A nanobody on the LexA DNA-binding domain: reading an interface one change at a time

The target is the LexA repressor DNA-binding domain-containing protein from Bacillus infantis, shown here as a chain that may be one domain of the whole. LexA is best known as the repressor of the bacterial SOS response to DNA damage.

Target sequence: MDYYYDEDRKTREEQVEEKEQAVLDAIEKLTERMSYSPSVGEITSACQSIKSKSTTHAYLKRLQRKGFIDWEPHSMRTIKIIKSSSAD

The site combines helix and loop. Its helical residues are E13, E17, Q21, L24, D25, E28, R65 and K66; its loop residues are R9, K10, T11, G67, F68, I81, I82, K83, S84 and S85. Acidic residues thus lie near a greasy patch around L24 and F68, with basic R65, K66 and K83 also within reach.

The binder is a nanobody of 120 residues, numbered sequentially along the chain rather than by an antibody scheme. Three loops, CDR1, CDR2 and CDR3, do most of the touching.

Starting binder sequence: QVQLQESGGGLVQPGGSLRLSCAASGSISSILEMGWYRQTPGNQRELVATIYIGGAIDYADSLKGRFTISRENAENTVYLQMNSLKPEDTAIYYCKYFGYTRDGRRGPYWGQGTQVTVSS

A model of the two together, with the target as the first chain:
Amino acid sequence: MDYYYDEDRKTREEQVEEKEQAVLDAIEKLTERMSYSPSVGEITSACQSIKSKSTTHAYLKRLQRKGFIDWEPHSMRTIKIIKSSSAD
Amino acid sequence: QVQLQESGGGLVQPGGSLRLSCAASGSISSILEMGWYRQTPGNQRELVATIYIGGAIDYADSLKGRFTISRENAENTVYLQMNSLKPEDTAIYYCKYFGYTRDGRRGPYWGQGTQVTVSS
């Protein structure tokens, strides 16, 4: 199978990674500002590239699979970013 | 900041094997992901293999188990074992680190690349 590449266009993988990074940015900024975990709706409103809560929810599941966040998907305000450090 | 030292590239015949390594050093606070991408002239970088902090691994579908990624956590090092190499695997292979530096910034950071050439 040949890949269809246009150097001026992002691949599907790059588009997904950008949205994952936007969700991480939103979680960090909202948590810092509010001092508690944001809701899915609040993250959606903070991400210009994501138009629905269901899409945000899908990206949260992707981030959880990667271990970048921990959360309980059906419980409000349970999202935590995993920032493990090796020995400080 | 973050330095990525890649090694293990070179010239190999079709059907041969190579093992790439990449060691991350510098102001590292955490590693969310380390992995390998490759690039051919005129094309964008494409995923080869990556390991996430939670242990999940992603491979490009087209590699079908010919390549295996592994990670040495104590040394912030990832390896790519490349078997049954084909001419179409010829590319520059880049190490990717995605994670937090001690000043709080979040990558990605890329290595300089190592050339892999598969030719008879």

In CDR1, binder S30 rests on target K83 and S84, and L32 on F68. In CDR2, Y52 covers K66 and F68, I53 meets G67 and F68, G54 pairs backbone to backbone with K66, and D58 forms a salt bridge with R65. In CDR3, K96 pairs with E17, F98 sits against Q21, L24 and F68, Y100 reaches E28 and K83, and R106 touches L24 and pairs with D25 and E28. Framework residue Q44 hydrogen-bonds to the backbone of R9.

Structures and outcomes alike are computed, not measured. Each round changes the template, the best design so far, and is judged against it.

The first round makes S30R/A56R. Binder S30, in CDR1, lies against target K83 and S84; A56, in CDR2, only just reaches R65. The pair is expected to hurt affinity badly, and the template stays. The model finds no placement it trusts, so there are no new contacts to read. A likely reason is charge: both arginines would arrive near basic target residues.

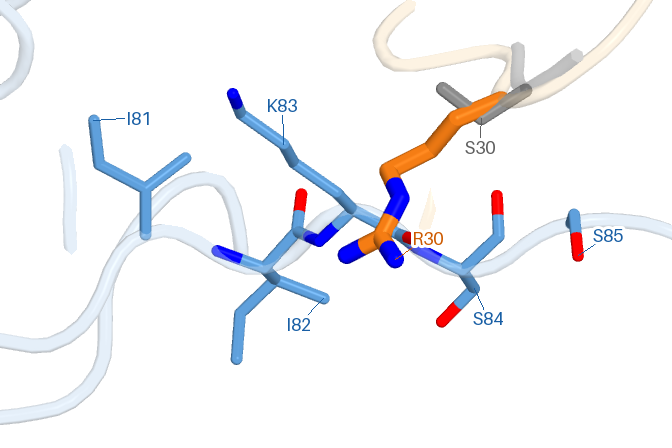
S30R, with the old side chain gray, the new one orange and target residues I81, I82, K83, S84 and S85 blue; the variant is laid onto the earlier design's pose. Only one of the repeated predictions is pictured each time, with dashes for its possible hydrogen bonds; the text counts only contacts that most of the models share.

Next comes S29P/E33Y, both in CDR1. Binder S29 has no lasting contact with the target, and E33 makes only slight contact with F68. Predicted affinity decreases sharply, so the template is kept. Again no reliable placement emerges. The old contacts are too slight to explain so large a loss, and the pair does not show which change matters.

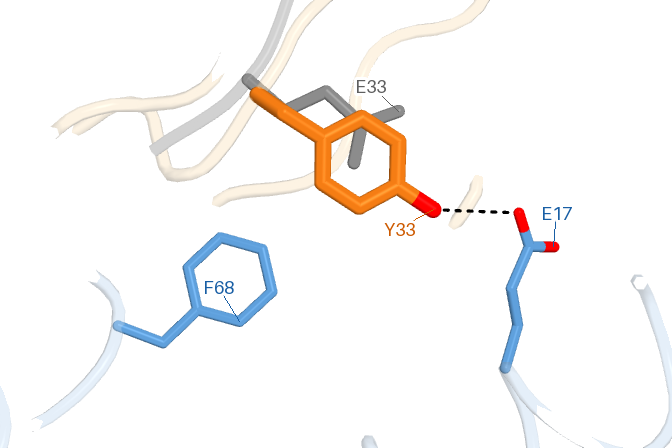
E33Y, drawn with target residues E17 and F68.

The third round tests Y100W alone. Binder Y100, in CDR3, hydrogen-bonds to target E28 and lies against both E28 and K83. The change is predicted to weaken binding, and the template is unchanged. W100 still covers E28 and K83, but the hydrogen bond to E28 is gone, which may account for the loss.

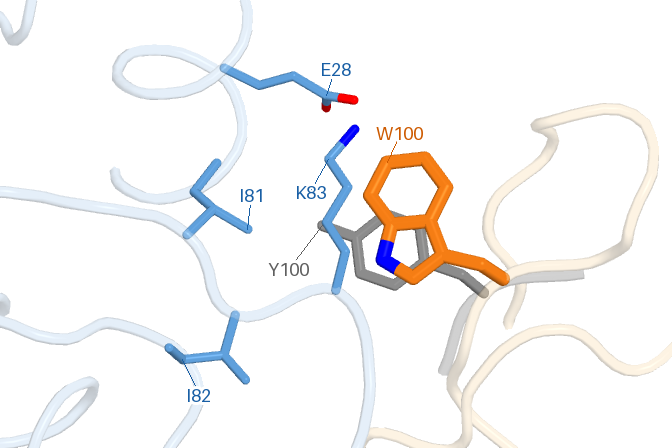
Y100W, drawn with target residues E28, I81, I82 and K83.

R106W follows, also in CDR3. Binder R106 touches target L24 and forms salt bridges with D25 and E28. This change is expected to reduce affinity greatly and is not carried forward. No dependable pose results. Tryptophan carries no positive charge to answer the two acids, a plausible cause of the drop.

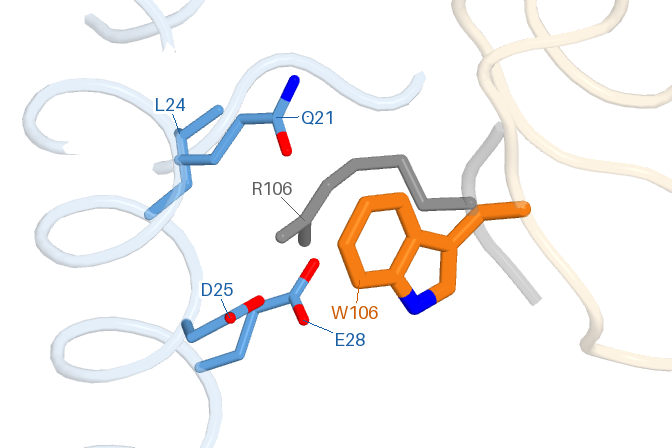
R106W, drawn with target residues Q21, L24, D25 and E28; the variant is laid onto the earlier design's pose.

Round five trims a large side chain with F98G. Binder F98, in CDR3, lies against target Q21, L24 and F68. Predicted affinity is about the same, and the template stays. G98 has no lasting contact, but the whole pose shifts: R106 gains a hydrogen bond to Q21, while binder E33 comes near E17, a like charge. The new bond may offset part of what the ring gave up.

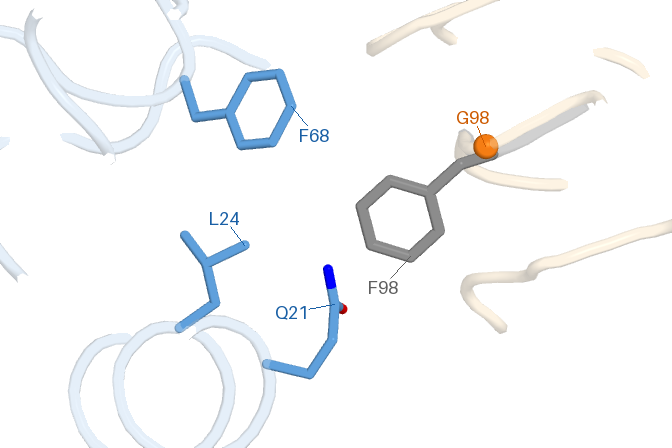
F98G, drawn with target residues Q21, L24 and F68.

I57E places an acid in CDR2, where binder I57 has no lasting contact with the target. The change is expected to make little difference, and the template is retained. E57 comes only marginally within reach of target R65. Opposite charges could attract here, but so slight a contact probably adds little.

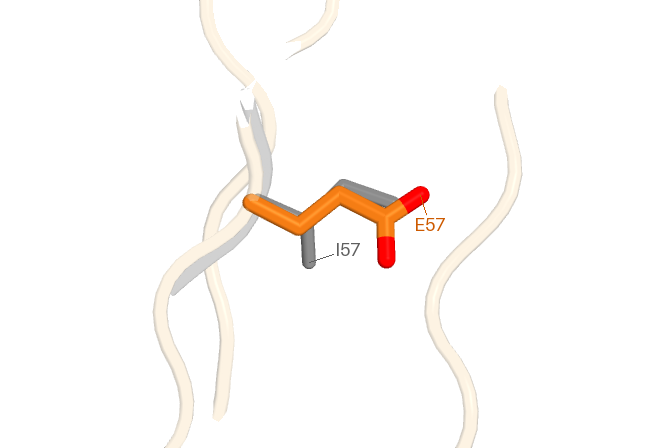
I57E, with no target residue close enough to be drawn.

The seventh round is P108K. Binder P108, near the end of CDR3, just grazes target Q21. Predicted affinity increases greatly, and K108 joins the template. The new lysine forms a salt bridge with E17, even as F98 loses its contact with L24 and Y100 its packing against E28. Since this change stands alone, the gain is its own, and the new charge pairing is the likely reason.

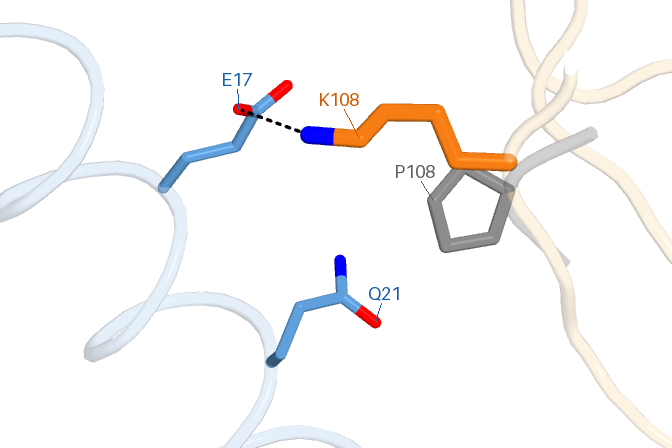
P108K, drawn with target residues E17 and Q21.

E33W/A56L now brings two larger, uncharged side chains. In this template, binder E33 sits near target E17, like charge beside like, and A56 barely meets R65. The pair is predicted to weaken binding severely, so the template holds. Both newcomers do find partners, W33 on F68 and L56 on R65. But the pose shifts, costing Q44's bond to the R9 backbone, K96's salt bridge with E17 and F98's contact with F68. Those losses probably outweigh the added surface.

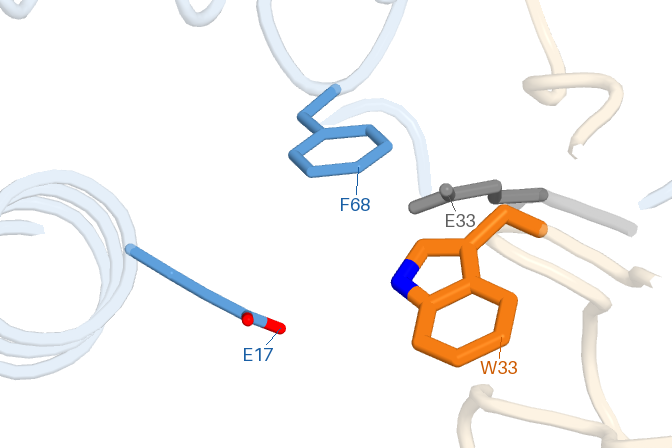
E33W, drawn with target residues E17 and F68.

Round nine is Y52S/G54S, both in CDR2. Binder Y52 covers target K66 and F68, while G54 pairs with K66 through backbone atoms. Predicted affinity falls steeply, and the template is left alone. S52 touches K66 and bonds to its backbone; S54 keeps the backbone pairing and adds a bond to the backbone of R65. However, the pose moves, and S30, Q44 and Y100 lose hydrogen bonds to the K83 backbone, the R9 backbone and E28. Losing the aromatic ring over F68 may contribute.

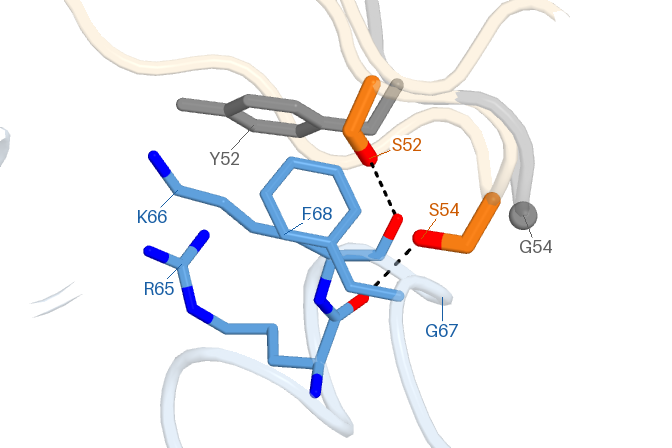
Y52S/G54S, drawn with target residues R65, K66, G67 and F68.

Y100W returns, this time on the template that carries K108. Binder Y100 now hydrogen-bonds to target E28 and lies against K83. The outcome is predicted to be nearly level, and the template stays. W100 loses the bond to E28 but packs against E28, I81 and K83 and bonds to the backbone of I82. The wider contact of a larger ring may balance the lost bond.

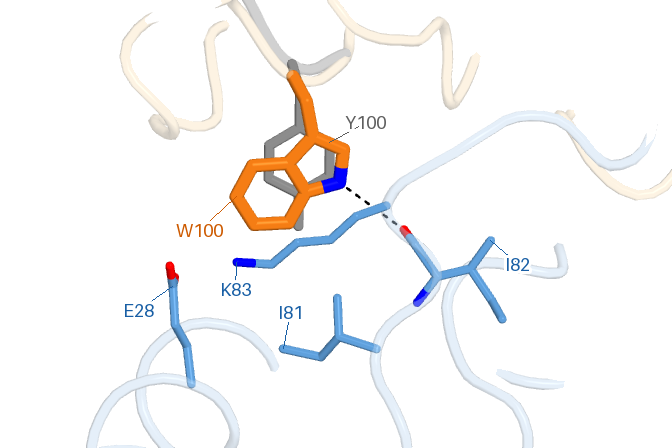
Y100W on the K108 template, drawn with target residues E28, I81, I82 and K83.

R106Y revisits the CDR3 arginine. Binder R106 pairs with target D25 and E28, touches L24 and hydrogen-bonds to Q21. The change is expected to hurt affinity greatly, and the arginine stays. Y106 makes hydrogen bonds to D25 and its backbone and lies against D25 and E28, so contact is not lacking. What it lacks is a positive charge, the probable weakness beside two acids.

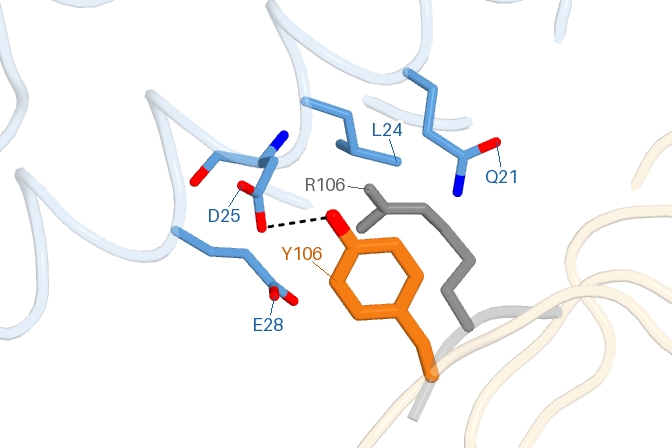
R106Y, drawn with target residues Q21, L24, D25 and E28.

S29D/G54S changes CDR1 and CDR2 together. Binder S29 has no lasting target contact, and G54 pairs with K66 through the backbone. Predicted affinity hardly moves, so neither change is kept. D29 comes only loosely near K83 and S84. S54 adds bonds to the backbone of R65 and K66, and binder I57 gains a backbone bond to R65. Why these extra contacts bring no predicted gain is not clear.

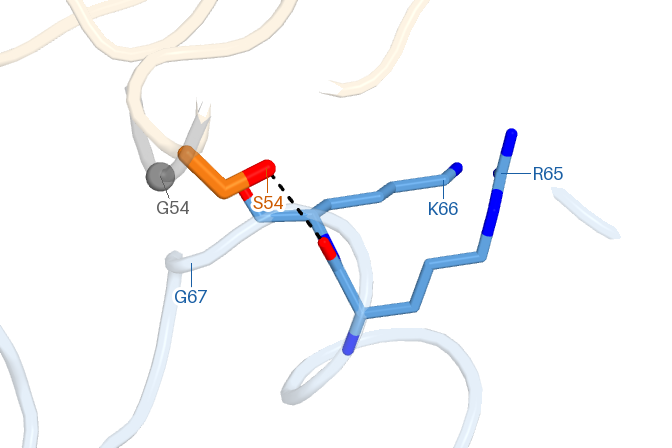
G54S, drawn with target residues R65, K66 and G67.

S30L/Y100W joins a CDR1 change to the CDR3 tryptophan. Binder S30 hydrogen-bonds to the K83 backbone of the target; Y100 bonds to E28 and lies against K83. The pair is predicted to strengthen binding, and both enter the template. L30 spreads over I82, K83, S84 and S85, and W100 makes the same contacts as when tried alone on this template. As W100 alone was neutral there, the gain likely depends on L30's larger greasy surface, by itself or together with W100.

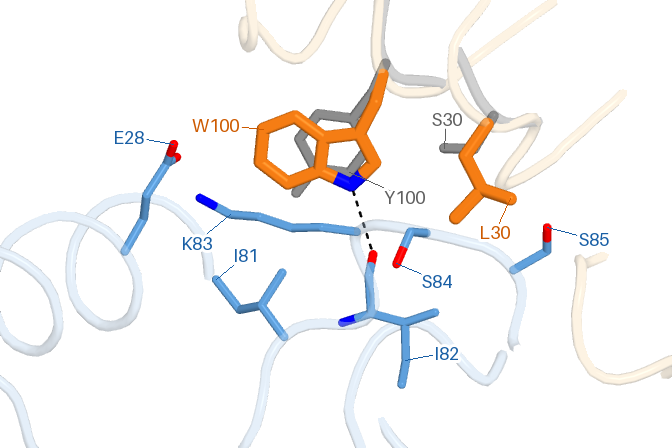
S30L/Y100W, drawn with target residues E28, I81, I82, K83, S84 and S85.

R102S removes a positive charge from CDR3. Binder R102 has no lasting target contact. Predicted affinity is essentially unchanged, and the template keeps its arginine. S102 touches nothing lasting either, which fits a position that plays little direct part in the interface.

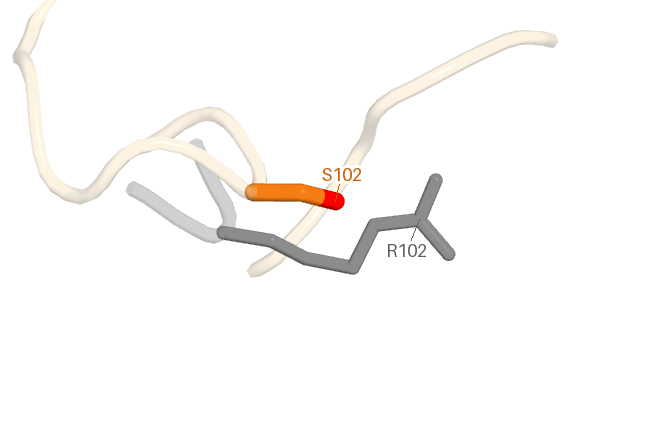
R102S, with no target residue close enough to be drawn.

The next round is G54S/K108F. Binder G54 pairs with the target's K66 through the backbone, and K108 holds its salt bridge with E17. The pair is expected to enhance affinity, and both changes are carried forward. S54 bonds to the backbone of R65 and K66, while F108 lies against E17 and Q21. I53 and W100 give up contacts with F68 and E28, and E33 again sits near E17. The ring's broader contact may make up for the lost charge pair, but the round does not separate the two changes.

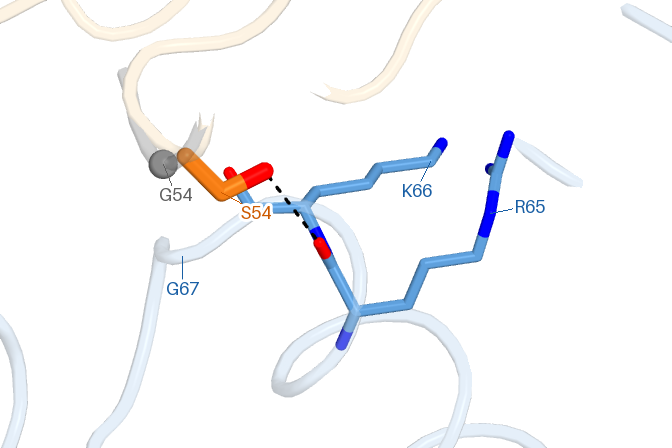
G54S, drawn with target residues R65, K66 and G67.

Y52W/I53W enlarges two neighbors in CDR2. Binder Y52 covers target K66 and F68, and I53 meets G67. Predicted affinity drops heavily, and the template stands. No trustworthy placement is found. Two bulkier side chains side by side may be too much for this stretch, though which one does the harm is unknown.

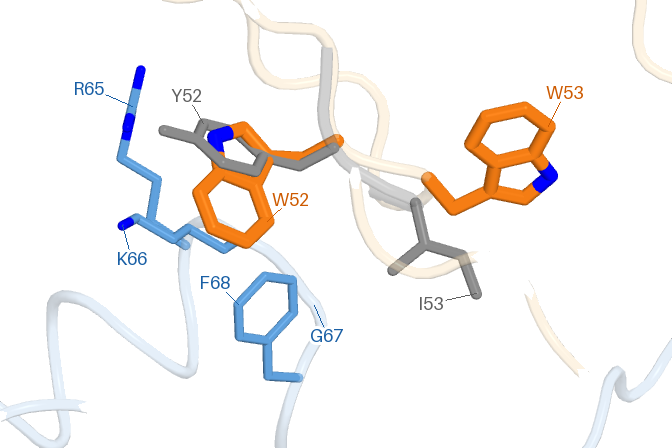
Y52W/I53W, drawn with target residues R65, K66, G67 and F68; the variant is laid onto the earlier design's pose.

L30I/A56G alters CDR1 and CDR2. Binder L30 spans target I82, K83, S84 and S85, and A56 rests on R65. The pair is predicted to weaken binding, and the template is kept. I30 reaches only K83 and S84, and G56 makes no lasting contact. S29 gains a hydrogen bond and packing with S84, but I57 loses its backbone bond to R65. The reduced contact at both positions is a plausible cause.

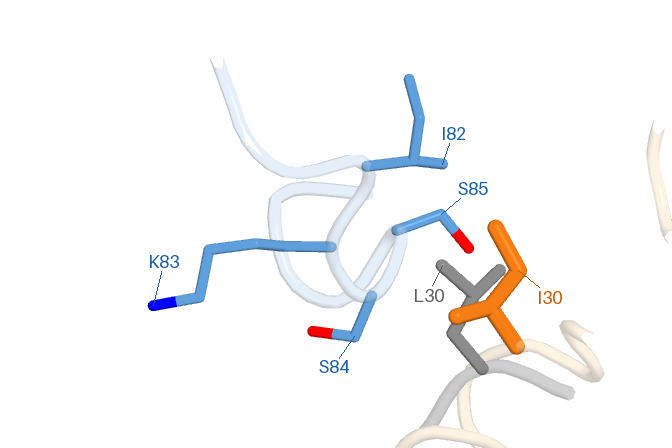
L30I, drawn with target residues I82, K83, S84 and S85.

The best design overall is therefore the one reached with G54S/K108F. It differs from the start by S30L, G54S, Y100W and P108F, and its predicted affinity is far higher.

Final binder sequence: QVQLQESGGGLVQPGGSLRLSCAASGSISLILEMGWYRQTPGNQRELVATIYISGAIDYADSLKGRFTISRENAENTVYLQMNSLKPEDTAIYYCKYFGWTRDGRRGFYWGQGTQVTVSS

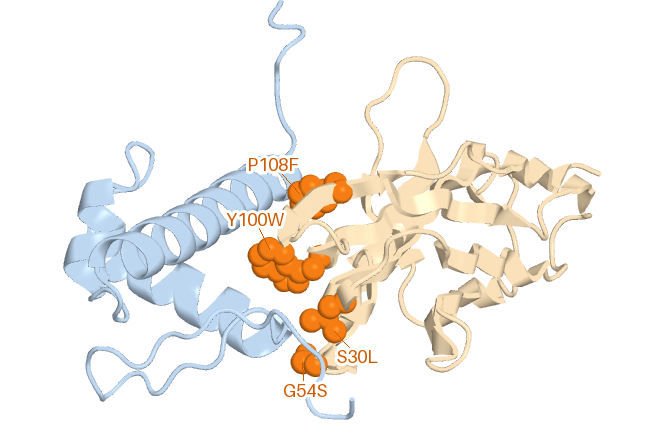
The whole final complex, target pale blue and binder pale orange, with the side chains that differ from the start as orange spheres.

What does this target want from a binder? The predictions most clearly favor a positive charge at binder position 106, facing target D25 and E28: tryptophan and tyrosine each failed there alone. At position 108, reaching toward E17 and Q21 pays. Lysine clearly beats proline, and phenylalanine does better still, though only as tested alongside S54.

Position 30 favors a greasy side chain long enough to span I82 to S85. Leucine came in with W100, while arginine and isoleucine lost ground only in pairs, so this lesson is probable rather than proven. Tryptophan at 100 depends on its surroundings: worse in the start, neutral beside K108, and part of a gain with L30.

In CDR2, tyrosine at 52 is best left over K66 and F68, since the pairs containing serine or tryptophan there both fared far worse. Serine at 54 appears in losing, neutral and winning pairs, so its own worth is unsettled. Position 56 seems best left as alanine, and 33 as glutamate despite its nearness to E17, but their replacements were likewise tried only in pairs.

Contact alone is a poor guide. F98 covers three target residues, yet glycine there was predicted to cost almost nothing. Positions 57 and 102 also tolerated change. D58 and K96, which pair with R65 and E17, and Q44, which holds the R9 backbone, were never changed; keeping them is sensible but untested. The predictions advise against placing arginines near R65 and K83, removing the charge at 106, or crowding 52 and 53 with bulk.